# Designing a minibinder against a positive regulator of sigma-B

The target is a positive regulator of sigma-B from Bacillaceae.

Target sequence: MALQELSAPLIPVMDNITVMPLIGTIDTERAKLIMENLLEGAMKHNSQVILIDITGVPIVDTMVAHHIIQAAEAVRLIGATCILVGIRPEIAQTIVNLGIDLSNFPTKSSLRKGFKTALSLTNREIVDLNTSREEDITKILDSLK

Starting binder: PARILIIRDKDDDDAKNYSIFEVDGGDVRVIRPGGTVNPFLFFILYEMVKDEDFNFDDDDDEEDLLLRRILDDSQ

Modelled complex:
């Protein structure tokens, strides 16, 4: 059970959308598992979007960043898009200070925002009926018949 | 109060594949599954509704735009 939490599992949260929650320190051995699990899990779950959540990663150095970028590139070759979520301000400063180029890597500040983007990228939307306008609610309800 | 969340295809006015969830406090209930359902999804849905101000629109908020600018201007 504890070993599974350290292994970087890929969780299928919805059709074509998977999440990899990374918790704790990422050393070289774990970075290899991340790559393997991303590739294997993306194929297994038919992922189109993978959310890589680093909220629980205390330190990002050059090695960690390059492995994540490498993994995202590999996953892109098999038809999926990675979104990096949970970049805390101190981690963002570290990325800038290390000169790591994420200009072509999609990011969102939190998992919930990344999931909203993942829905959009898979041609979906999420609607909260309690805060939606009445005219929008009517259209949505009609479309669900 | 309970929140009702619907996840559906954008471009299909006759969509038959949609999910409906009820979020009430910390409890998430599946009213209509629509597809794969995982308990981790319930955590995400709760995180979306626990802040009354969470923006369900597709637009990026100021925090995301600032983060993107910081990362792009790094080098």
């Amino acid at each position: 059970m504890a070993l599974q939490e350290l292994s970087a599992p890929l969780i299928p949260v919805m059709d074509n959308i998977t999440v990899m929650p990374l918790i704790g320190t990422i050393d070289t051995e774990r970075a290899k598992l991340i790559m393997e699990n991303l590739l294997e899990g993306a194929m297994k779950h038919n992922s189109q979007v993978i959310l890589i959540d680093i909220t629980g990663v205390p330190i990002v150095d050059t090695m960690v960043a390059h492995h994540i970028i490498q993994a995202a590139e590999a996953v892109r070759l098999i038809g999926a898009t990675c979104i990096l979520v949970g970049i805390r301000p101190e981690i963002a400063q570290t990325i800038v200070n290390l000169g790591i180029d994420l200009s072509n890597f999609p990011t969102k500040s939190s998992l919930r925002k990344g999931f909203k983007t993942a829905l959009s990228l898979t041609n979906r939307e999420i609607v909260d009926l309690n805060t939606s306008r009445e005219e929008d609610i009517t259209k949505i309800l009609d479309s669900l018949k | 109060p309970a929140r009702i969340l619907i996840i559906r295809d954008k471009d299909d006015d006759d969509a038959k594949n949609y999910s409906i969830f009820e979020v009430d406090g910390g409890d998430v209930r599946v009213i209509r599954p629509g597809g794969t359902v995982n308990p981790f999804l319930f955590f995400i849905l709760y995180e979306m509704v626990k802040d009354e101000d969470f923006n369900f629109d597709d637009d990026d908020d100021e925090e995301d735009l600032l983060l993107r600018r910081i990362l792009d201007d790094s080098q």

All structures and outcomes here are computational predictions, with no experimental check.

## The strand pairing and the helix contacts

The first variant, p.Arg3Gln + p.Asp9Asn + p.Ile70Leu, is predicted to be neutral, leaving the starting design as the running best. On the binder's first strand, Gln3 replaces a salt bridge to target Asp128 with a hydrogen bond, so a charge may be optional here. Asn9 stays peripheral, while Leu70, in the second helix, settles against target Val96.

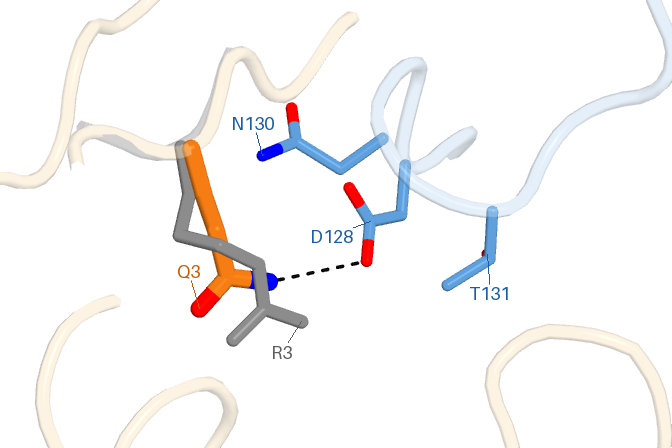
Binder p.Arg3Gln near target Asp128 and Asn130, with the old side chain gray, the new one orange and target residues blue. The close-ups each come from a single predicted structure, whose polar contacts are dashed; the description keeps to bonds found in a majority of the models.

With p.Asp11Phe + p.Asp58Glu + p.Glu63Ile, the computed result is again about level. Ile63, in the second helix, cannot keep the salt bridge to target Lys113, which suggests that this pair is dispensable. In the binder's loops, Phe11 rests against target Asn123 instead of hydrogen bonding to it, and Glu58 gains a backbone hydrogen bond to target Lys116.

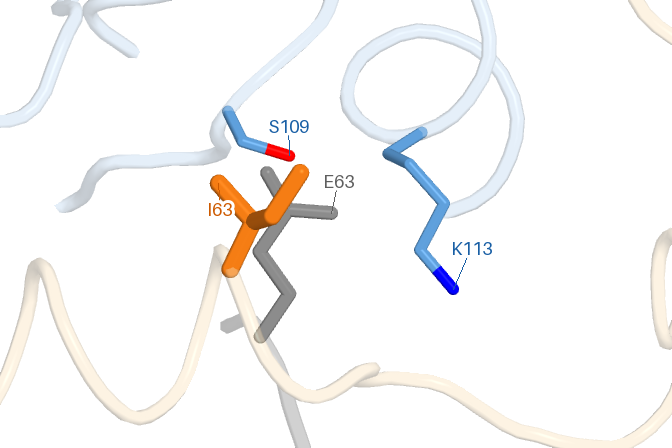
Binder p.Glu63Ile beside target Ser109 and Lys113.

Next, p.Asp9Trp + p.Phe54Ala + p.Leu71Phe makes no appreciable difference in silico. Ala54 gives up the loop's contacts with target Arg112, Lys113 and Lys116. Meanwhile Trp9 lies against target Asn123 and Arg124, and Phe71 reaches target Ile87 and Ala92. The added aromatic packing may offset the lost ring.

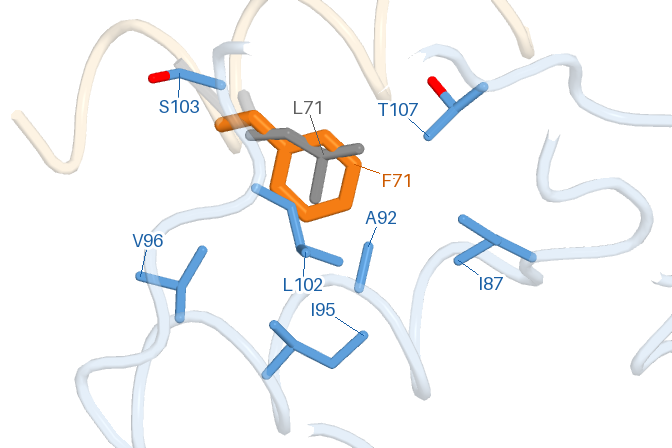
Binder p.Leu71Phe among target Ile87, Ala92, Ile95 and Leu102.

The variant p.Asp13Glu + p.Leu41Phe + p.Phe54Val + p.Asp72Asn is predicted to be deleterious. Phe41, in the first helix, adds target Val13 to its contacts, but Val54 retains only target Arg112, and binder Glu47 and Asp51 lose their bonds to that arginine. Positions 13 and 72 are marginal. Since the previous variant tolerates alanine at 54, losing that ring is unlikely to be the whole explanation.

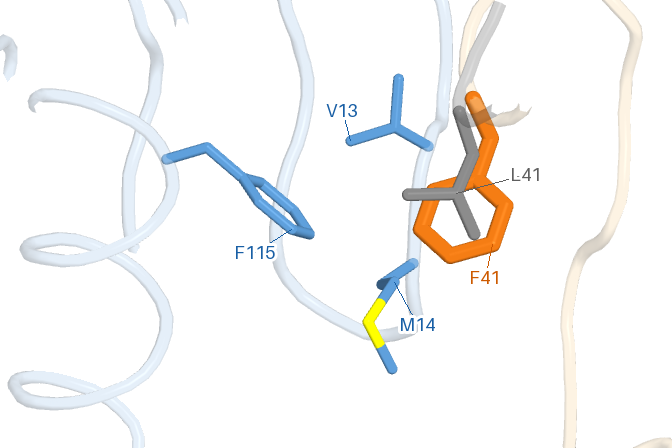
Binder p.Leu41Phe against target Val13, Met14 and Phe115.

For p.Asp9Glu + p.Asp64Glu + p.Gln75Val, the prediction is neutral. The longer Glu64 keeps the second helix hydrogen bonded to target Ser109 and reaches target Lys113 for a salt bridge. However, binder Asp60 loses its pairing with target Lys108, so the charge interactions may simply be redistributed. Glu9 and Val75 offer the target little.

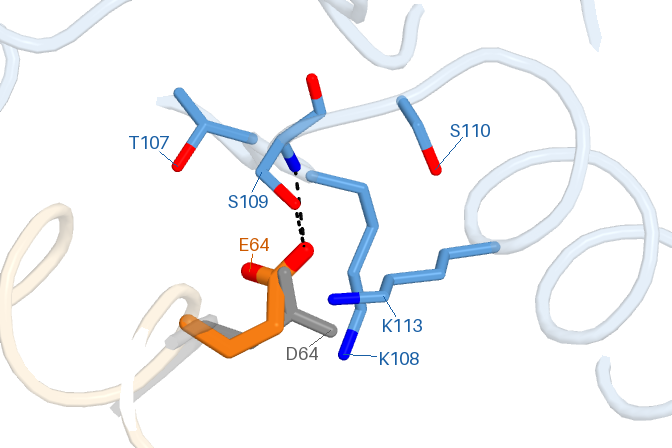
Binder p.Asp64Glu near target Lys108, Ser109 and Lys113.

## Around the target's hydrophobic patches

The combination p.Ile6Val + p.Asn38Thr + p.Leu67Ile outperforms the starting design in silico and becomes the running best. Val6 keeps its backbone pairing with target Val127, while its side chain moves from target Leu129 and Leu144 to Val127 and Ile140. Loop residue Thr38 turns a glancing contact into packing and hydrogen bonds with the backbone of target Pro12 and Val13. Ile67 adds target Arg88 and Pro89 to the second helix's footprint. All three new side chains are beta-branched and plausibly fit more snugly, but none can be credited alone.

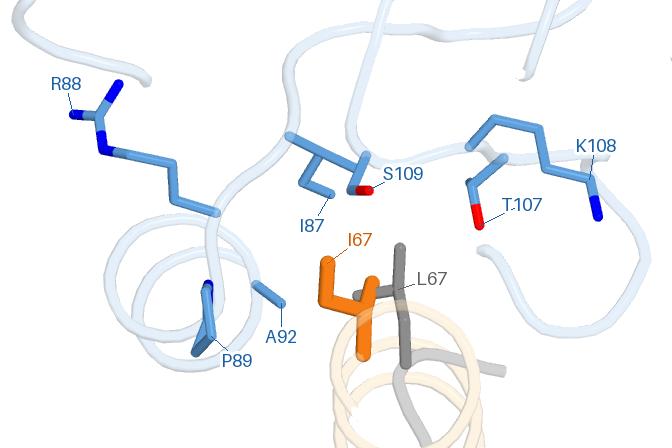
Binder p.Leu67Ile by target Ile87, Arg88, Pro89 and Ser109.

Built on that design, p.Ile7Arg + p.Phe43Pro + p.Ile44Val + p.Asp72Gly is computed to be strongly unfavorable. The binder shifts position, and its Ile4 loses the backbone pairing with target Leu129. Arg7 abandons target Met14, Phe115 and Ile126, a greasy surface poorly suited to a charge. In the first helix, Val44 holds only target Leu111, and Pro43 may distort the backbone. Gly72 merely skims target Ser103.

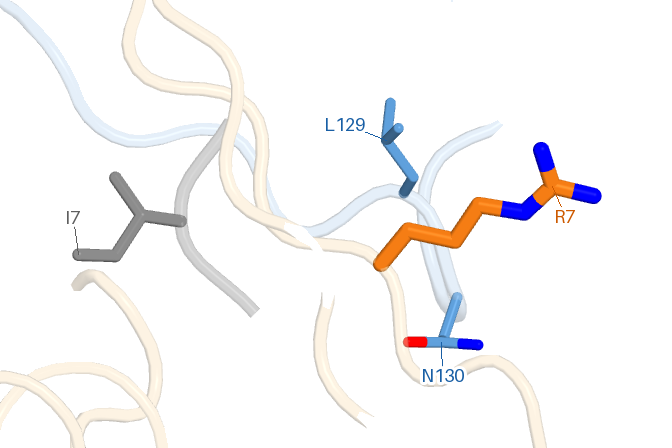
Binder p.Ile7Arg with target Leu129 and Asn130, the old binder overlaid on the new pose.

The variant p.Gly25Lys + p.Thr36Met + p.Phe40Leu + p.Asp72Asn is expected to be a stronger binder, and takes over as the running best. In the loop before the first helix, Met36 trades a side-chain hydrogen bond to target Asp15 for packing against target Met14, keeping its backbone bond. Leu40 exchanges target Leu111 for Val13 while holding Ile11 and Val19. Lys25 is off the interface and Asn72 nearly so. A better fit of flexible hydrophobic side chains is a reasonable inference, though the edits are not separated.

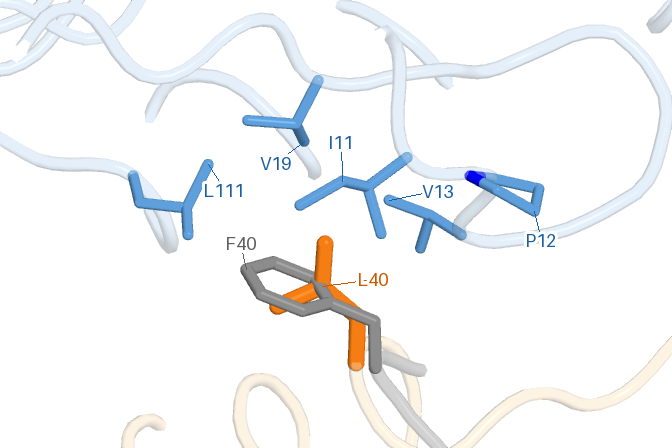
Binder p.Phe40Leu among target Ile11, Val13, Val19 and Leu111.

In silico, p.Arg32Tyr + p.Leu40Phe + p.Ile44Leu underperforms the running best. Tyr32, on the third strand, loses arginine's hydrogen bonds to target Ser143. Phe40 swings back from target Val13 to Leu111, and Leu44 lets go of target Arg112. This fits a preference for leucine at 40, although either companion edit could be responsible.

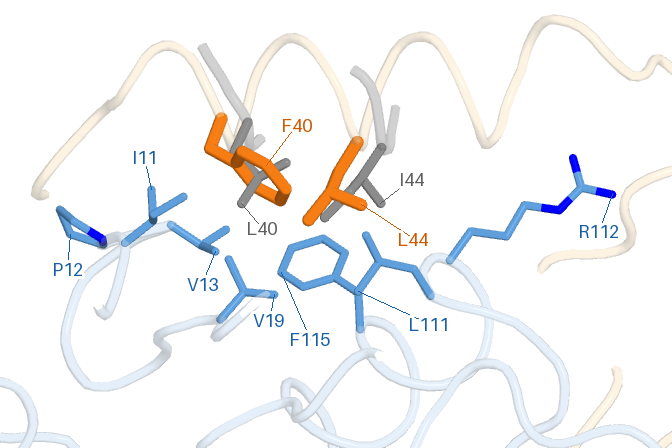
Binder p.Leu40Phe + p.Ile44Leu near target Ile11, Val13, Leu111 and Phe115.

## Along the first strand and its neighboring loop

The set p.Arg3Lys + p.Lys10Arg + p.Ile31Leu is predicted to be neutral. Lys3 preserves the salt bridge to target Asp128, and Leu31, on the third strand, still meets target Leu144. Just past the first strand, Arg10 adds a hydrogen bond to the backbone of target Arg124 and a salt bridge to target Glu125. Binder Arg8 loses its bridge to target Asp136, perhaps cancelling the gain.

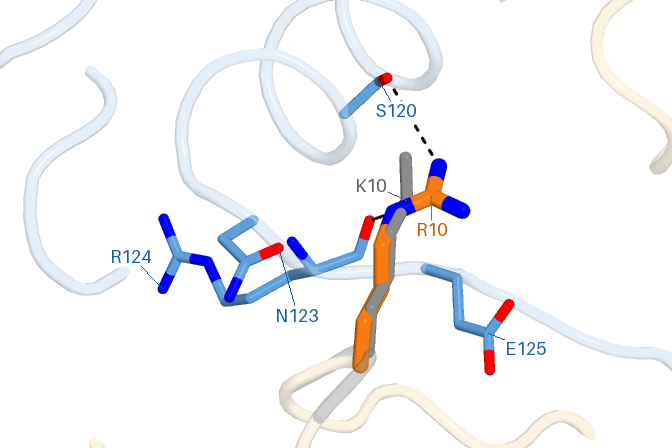
Binder p.Lys10Arg beside target Ser120, Asn123, Arg124 and Glu125.

With p.Leu5His + p.Met36Tyr + p.Leu41Phe + p.Phe54Ile, the design is expected to be a much weaker binder. His5 still touches target Ile126 but puts a polar ring against it. Tyr36 loses the backbone bond to target Asp15, and Ile54 leaves the interface. Tyr36 and Phe41 both contact target Met14, while binder Ile7 loses both Met14 and Phe115. The bulky rings may be crowding the strand out of that patch.

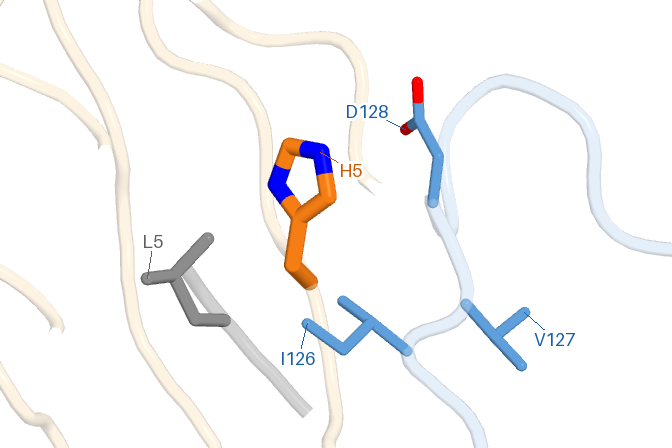
Binder p.Leu5His along target Ile126, Val127 and Asp128.

The variant p.Arg3Lys + p.Lys10Arg + p.Asn17Lys is computed to be about equal to the running best. Lys3 again pairs with target Asp128, and Lys17 sits in a loop clear of the target. Arg10 drops the hydrogen bond to target Ser120 but gains one to the backbone of target Arg124. Either basic residue appears to serve at 3 and 10.

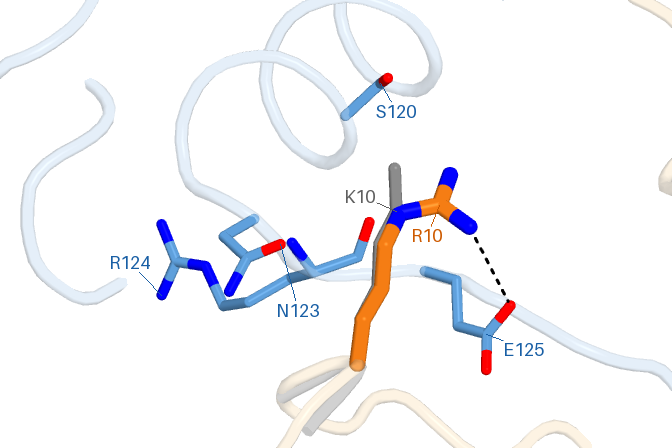
Binder p.Lys10Arg with target Ser120 and the Asn123 to Glu125 stretch.

The edits p.Arg8Ile + p.Phe56Met + p.Glu63Phe are computed to be unfavorable. Ile8 keeps the backbone pairing with target Glu125 but cannot form salt bridges to it or to target Asp136. Met56 loses the aromatic ring's contacts with target Ile126 and Asp128. Phe63 gains target Pro89, which apparently does not make up for those losses.

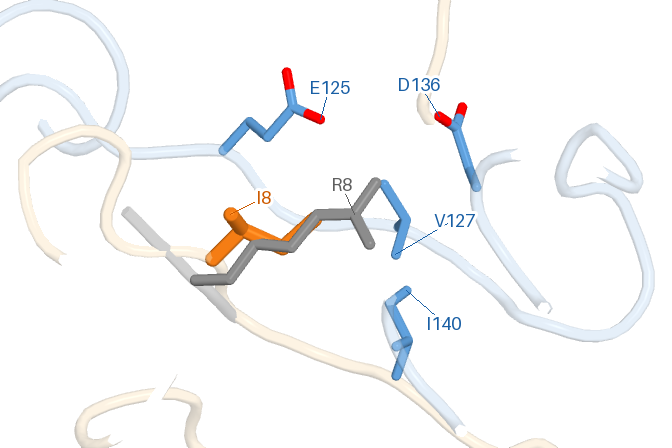
Binder p.Arg8Ile near target Glu125, Val127 and Asp136.

The combination p.Ile4Thr + p.Asp11Asn + p.Ala15Asn + p.Leu66Ile underperforms in silico. Thr4 stays paired with target Leu129, though with less nonpolar surface, and Ile66 keeps target Pro89. In the loop, Asn11 loses the hydrogen bond to target Asn123, and Asn15 leaves target Lys139 and Ile140. Binder Val6 also slips off Ile140, so looser packing against this target helix may be the cost.

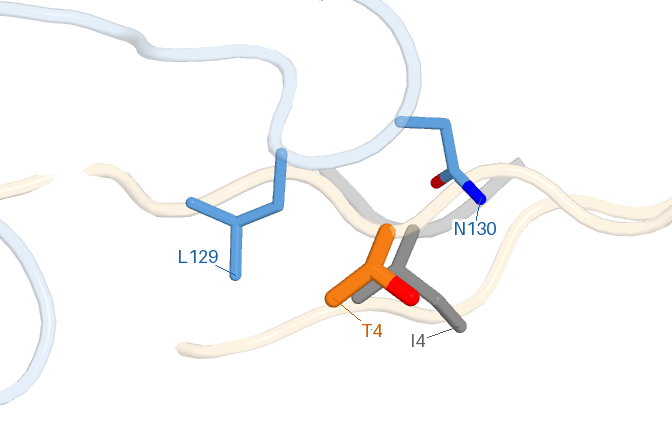
Binder p.Ile4Thr next to target Leu129 and Asn130.

## Helix anchors and strand side chains

The variant p.Lys10Arg + p.Met48Ala + p.Arg68Glu is predicted to be deleterious. Arg10 behaves much as it does in the neutral variants, which points to the other two edits. Ala48, in the first helix, is too short to reach target Phe115. In the second helix, Glu68 loses arginine's hydrogen bonds to target Thr107 and the backbone of Leu102, Ser103 and Phe105. Backbone carbonyls need donors, which glutamate cannot supply.

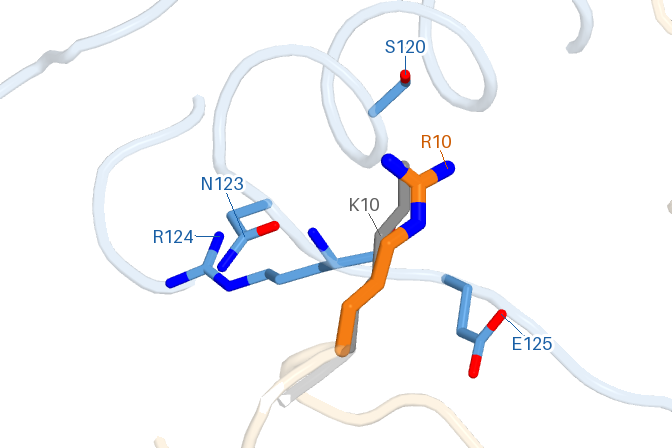
Binder p.Lys10Arg alongside target Ser120, Asn123, Arg124 and Glu125.

A weaker binder is expected from p.Lys10Leu + p.Ile31Trp + p.Ile67Leu + p.Asn72Leu. Leu10 cannot hydrogen bond to target Ser120, Trp31 loses target Leu144, and Leu72 makes no lasting contact. Leu67 retains target Ile87 but leaves Arg88, Pro89 and Ser109. That mirrors the earlier gain with isoleucine at 67, though again other edits come along.

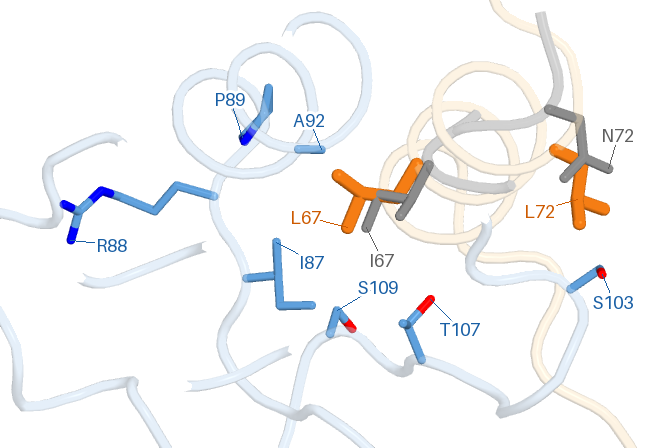
Binder p.Ile67Leu + p.Asn72Leu near target Ile87, Pro89, Ser103 and Ser109.

For p.Ala2Ser + p.Arg8Lys + p.Arg29Lys, the computed effect is neutral. Ser2 only brushes target Asn130, and Lys29 stays off the interface. Lys8 keeps the salt bridge to target Glu125 while losing the one to Asp136. Taken with the isoleucine variant at 8, this suggests that Glu125 is the more important partner.

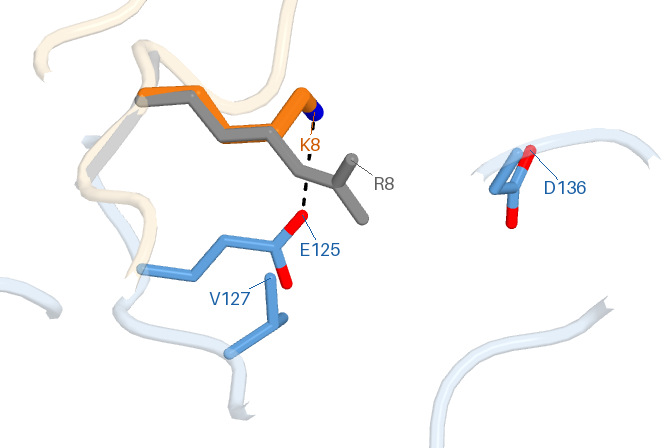
Binder p.Arg8Lys near target Glu125 and Asp136.

The variant p.Ile4Lys + p.Ile7Leu + p.Ile70Met is computed to be unfavorable. Lys4 maintains its contacts with target Leu129, but Leu7 trades target Phe115 for Leu119, and Met70 loses target Pro89. Binder Val6 and Arg8 also lose some side-chain contacts. Replacing two isoleucines, which favor strand geometry, may unsettle the first strand as a whole.

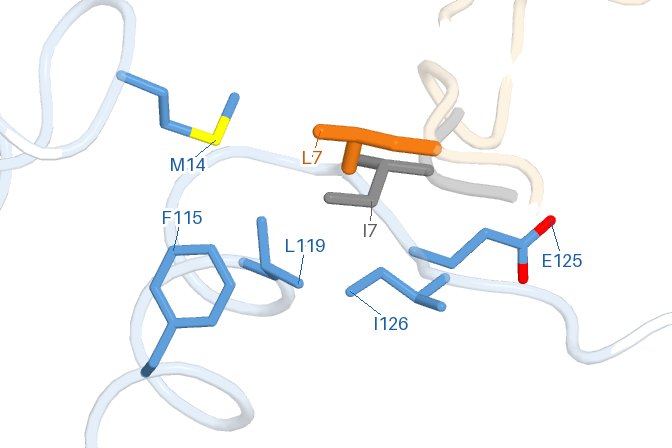
Binder p.Ile7Leu among target Met14, Phe115, Leu119 and Ile126.

The set p.Leu5Asn + p.Asp9Ile + p.Met36Ala + p.Asp61Glu is predicted to be strongly deleterious. Polar Asn5 loses target Ile126, and the short Ala36 only grazes target Met14, which binder Ile7 also leaves. Glu61 drops the loop's salt bridge to target Lys113, and Ile9 remains peripheral. As in the earlier variant that changes both 5 and 36, disrupted packing around target Met14 and Ile126 is a likely cause.

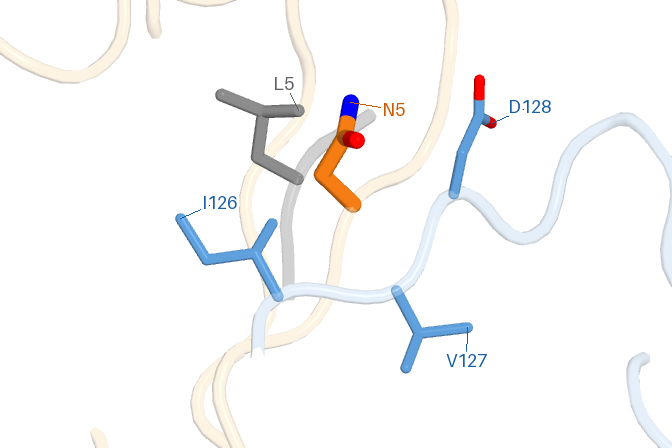
Binder p.Leu5Asn beside target Ile126, Val127 and Asp128.

## What the predictions favor

The overall best carries p.Ile6Val + p.Gly25Lys + p.Thr36Met + p.Asn38Thr + p.Phe40Leu + p.Leu67Ile + p.Asp72Asn. It far outperforms the starting design in silico, and its interface is predicted with confidence.

Final binder: PARILVIRDKDDDDAKNYSIFEVDKGDVRVIRPGGMVTPLLFFILYEMVKDEDFNFDDDDDEEDLLIRRILNDSQ

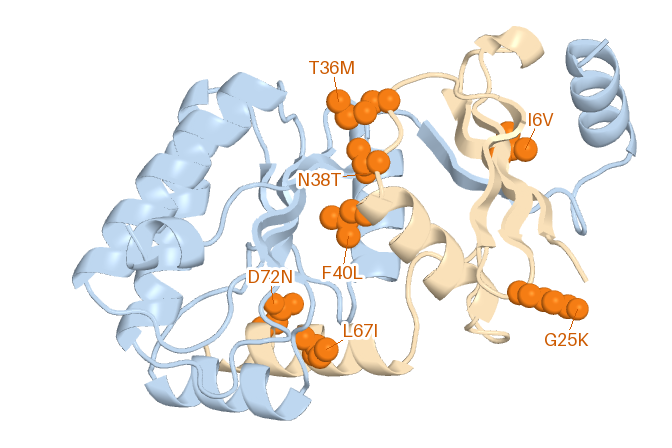
The final complex, with the target pale blue, the binder pale orange and side chains that differ from the start as orange spheres.

Since every variant combines edits, these preferences are inferences. The predictions favor a binder strand paired with the target backbone from Asn123 to Leu129. It carries aliphatic Ile4, Leu5, Val6 and Ile7, then arginine or lysine at 8 for target Glu125. Either basic residue also suits 3 and 10.

The target patch of Ile11, Val13, Met14, Val19, Leu111 and Phe115 is best covered in these models by medium-sized hydrophobic side chains: binder Met36, Leu40, Leu41, Ile44 and Met48. Binder Thr38 bonds to the adjacent target backbone, and Phe56 lies against target Ile126. In the second helix, the predictions favor Ile67 against target Ile87 to Pro89, and Arg68 as a donor to the target backbone around Leu102 to Phe105. Acidic binder residues face target Lys108, Arg112 and Lys113, although individual pairs seem replaceable.

The changes to avoid, on this evidence, are polar or charged side chains at binder 4, 5 and 7, aromatic bulk at 36, 40 and 41, alanine at 36 or 48, proline in the first helix, and loss of the positive charge at 8 or 68.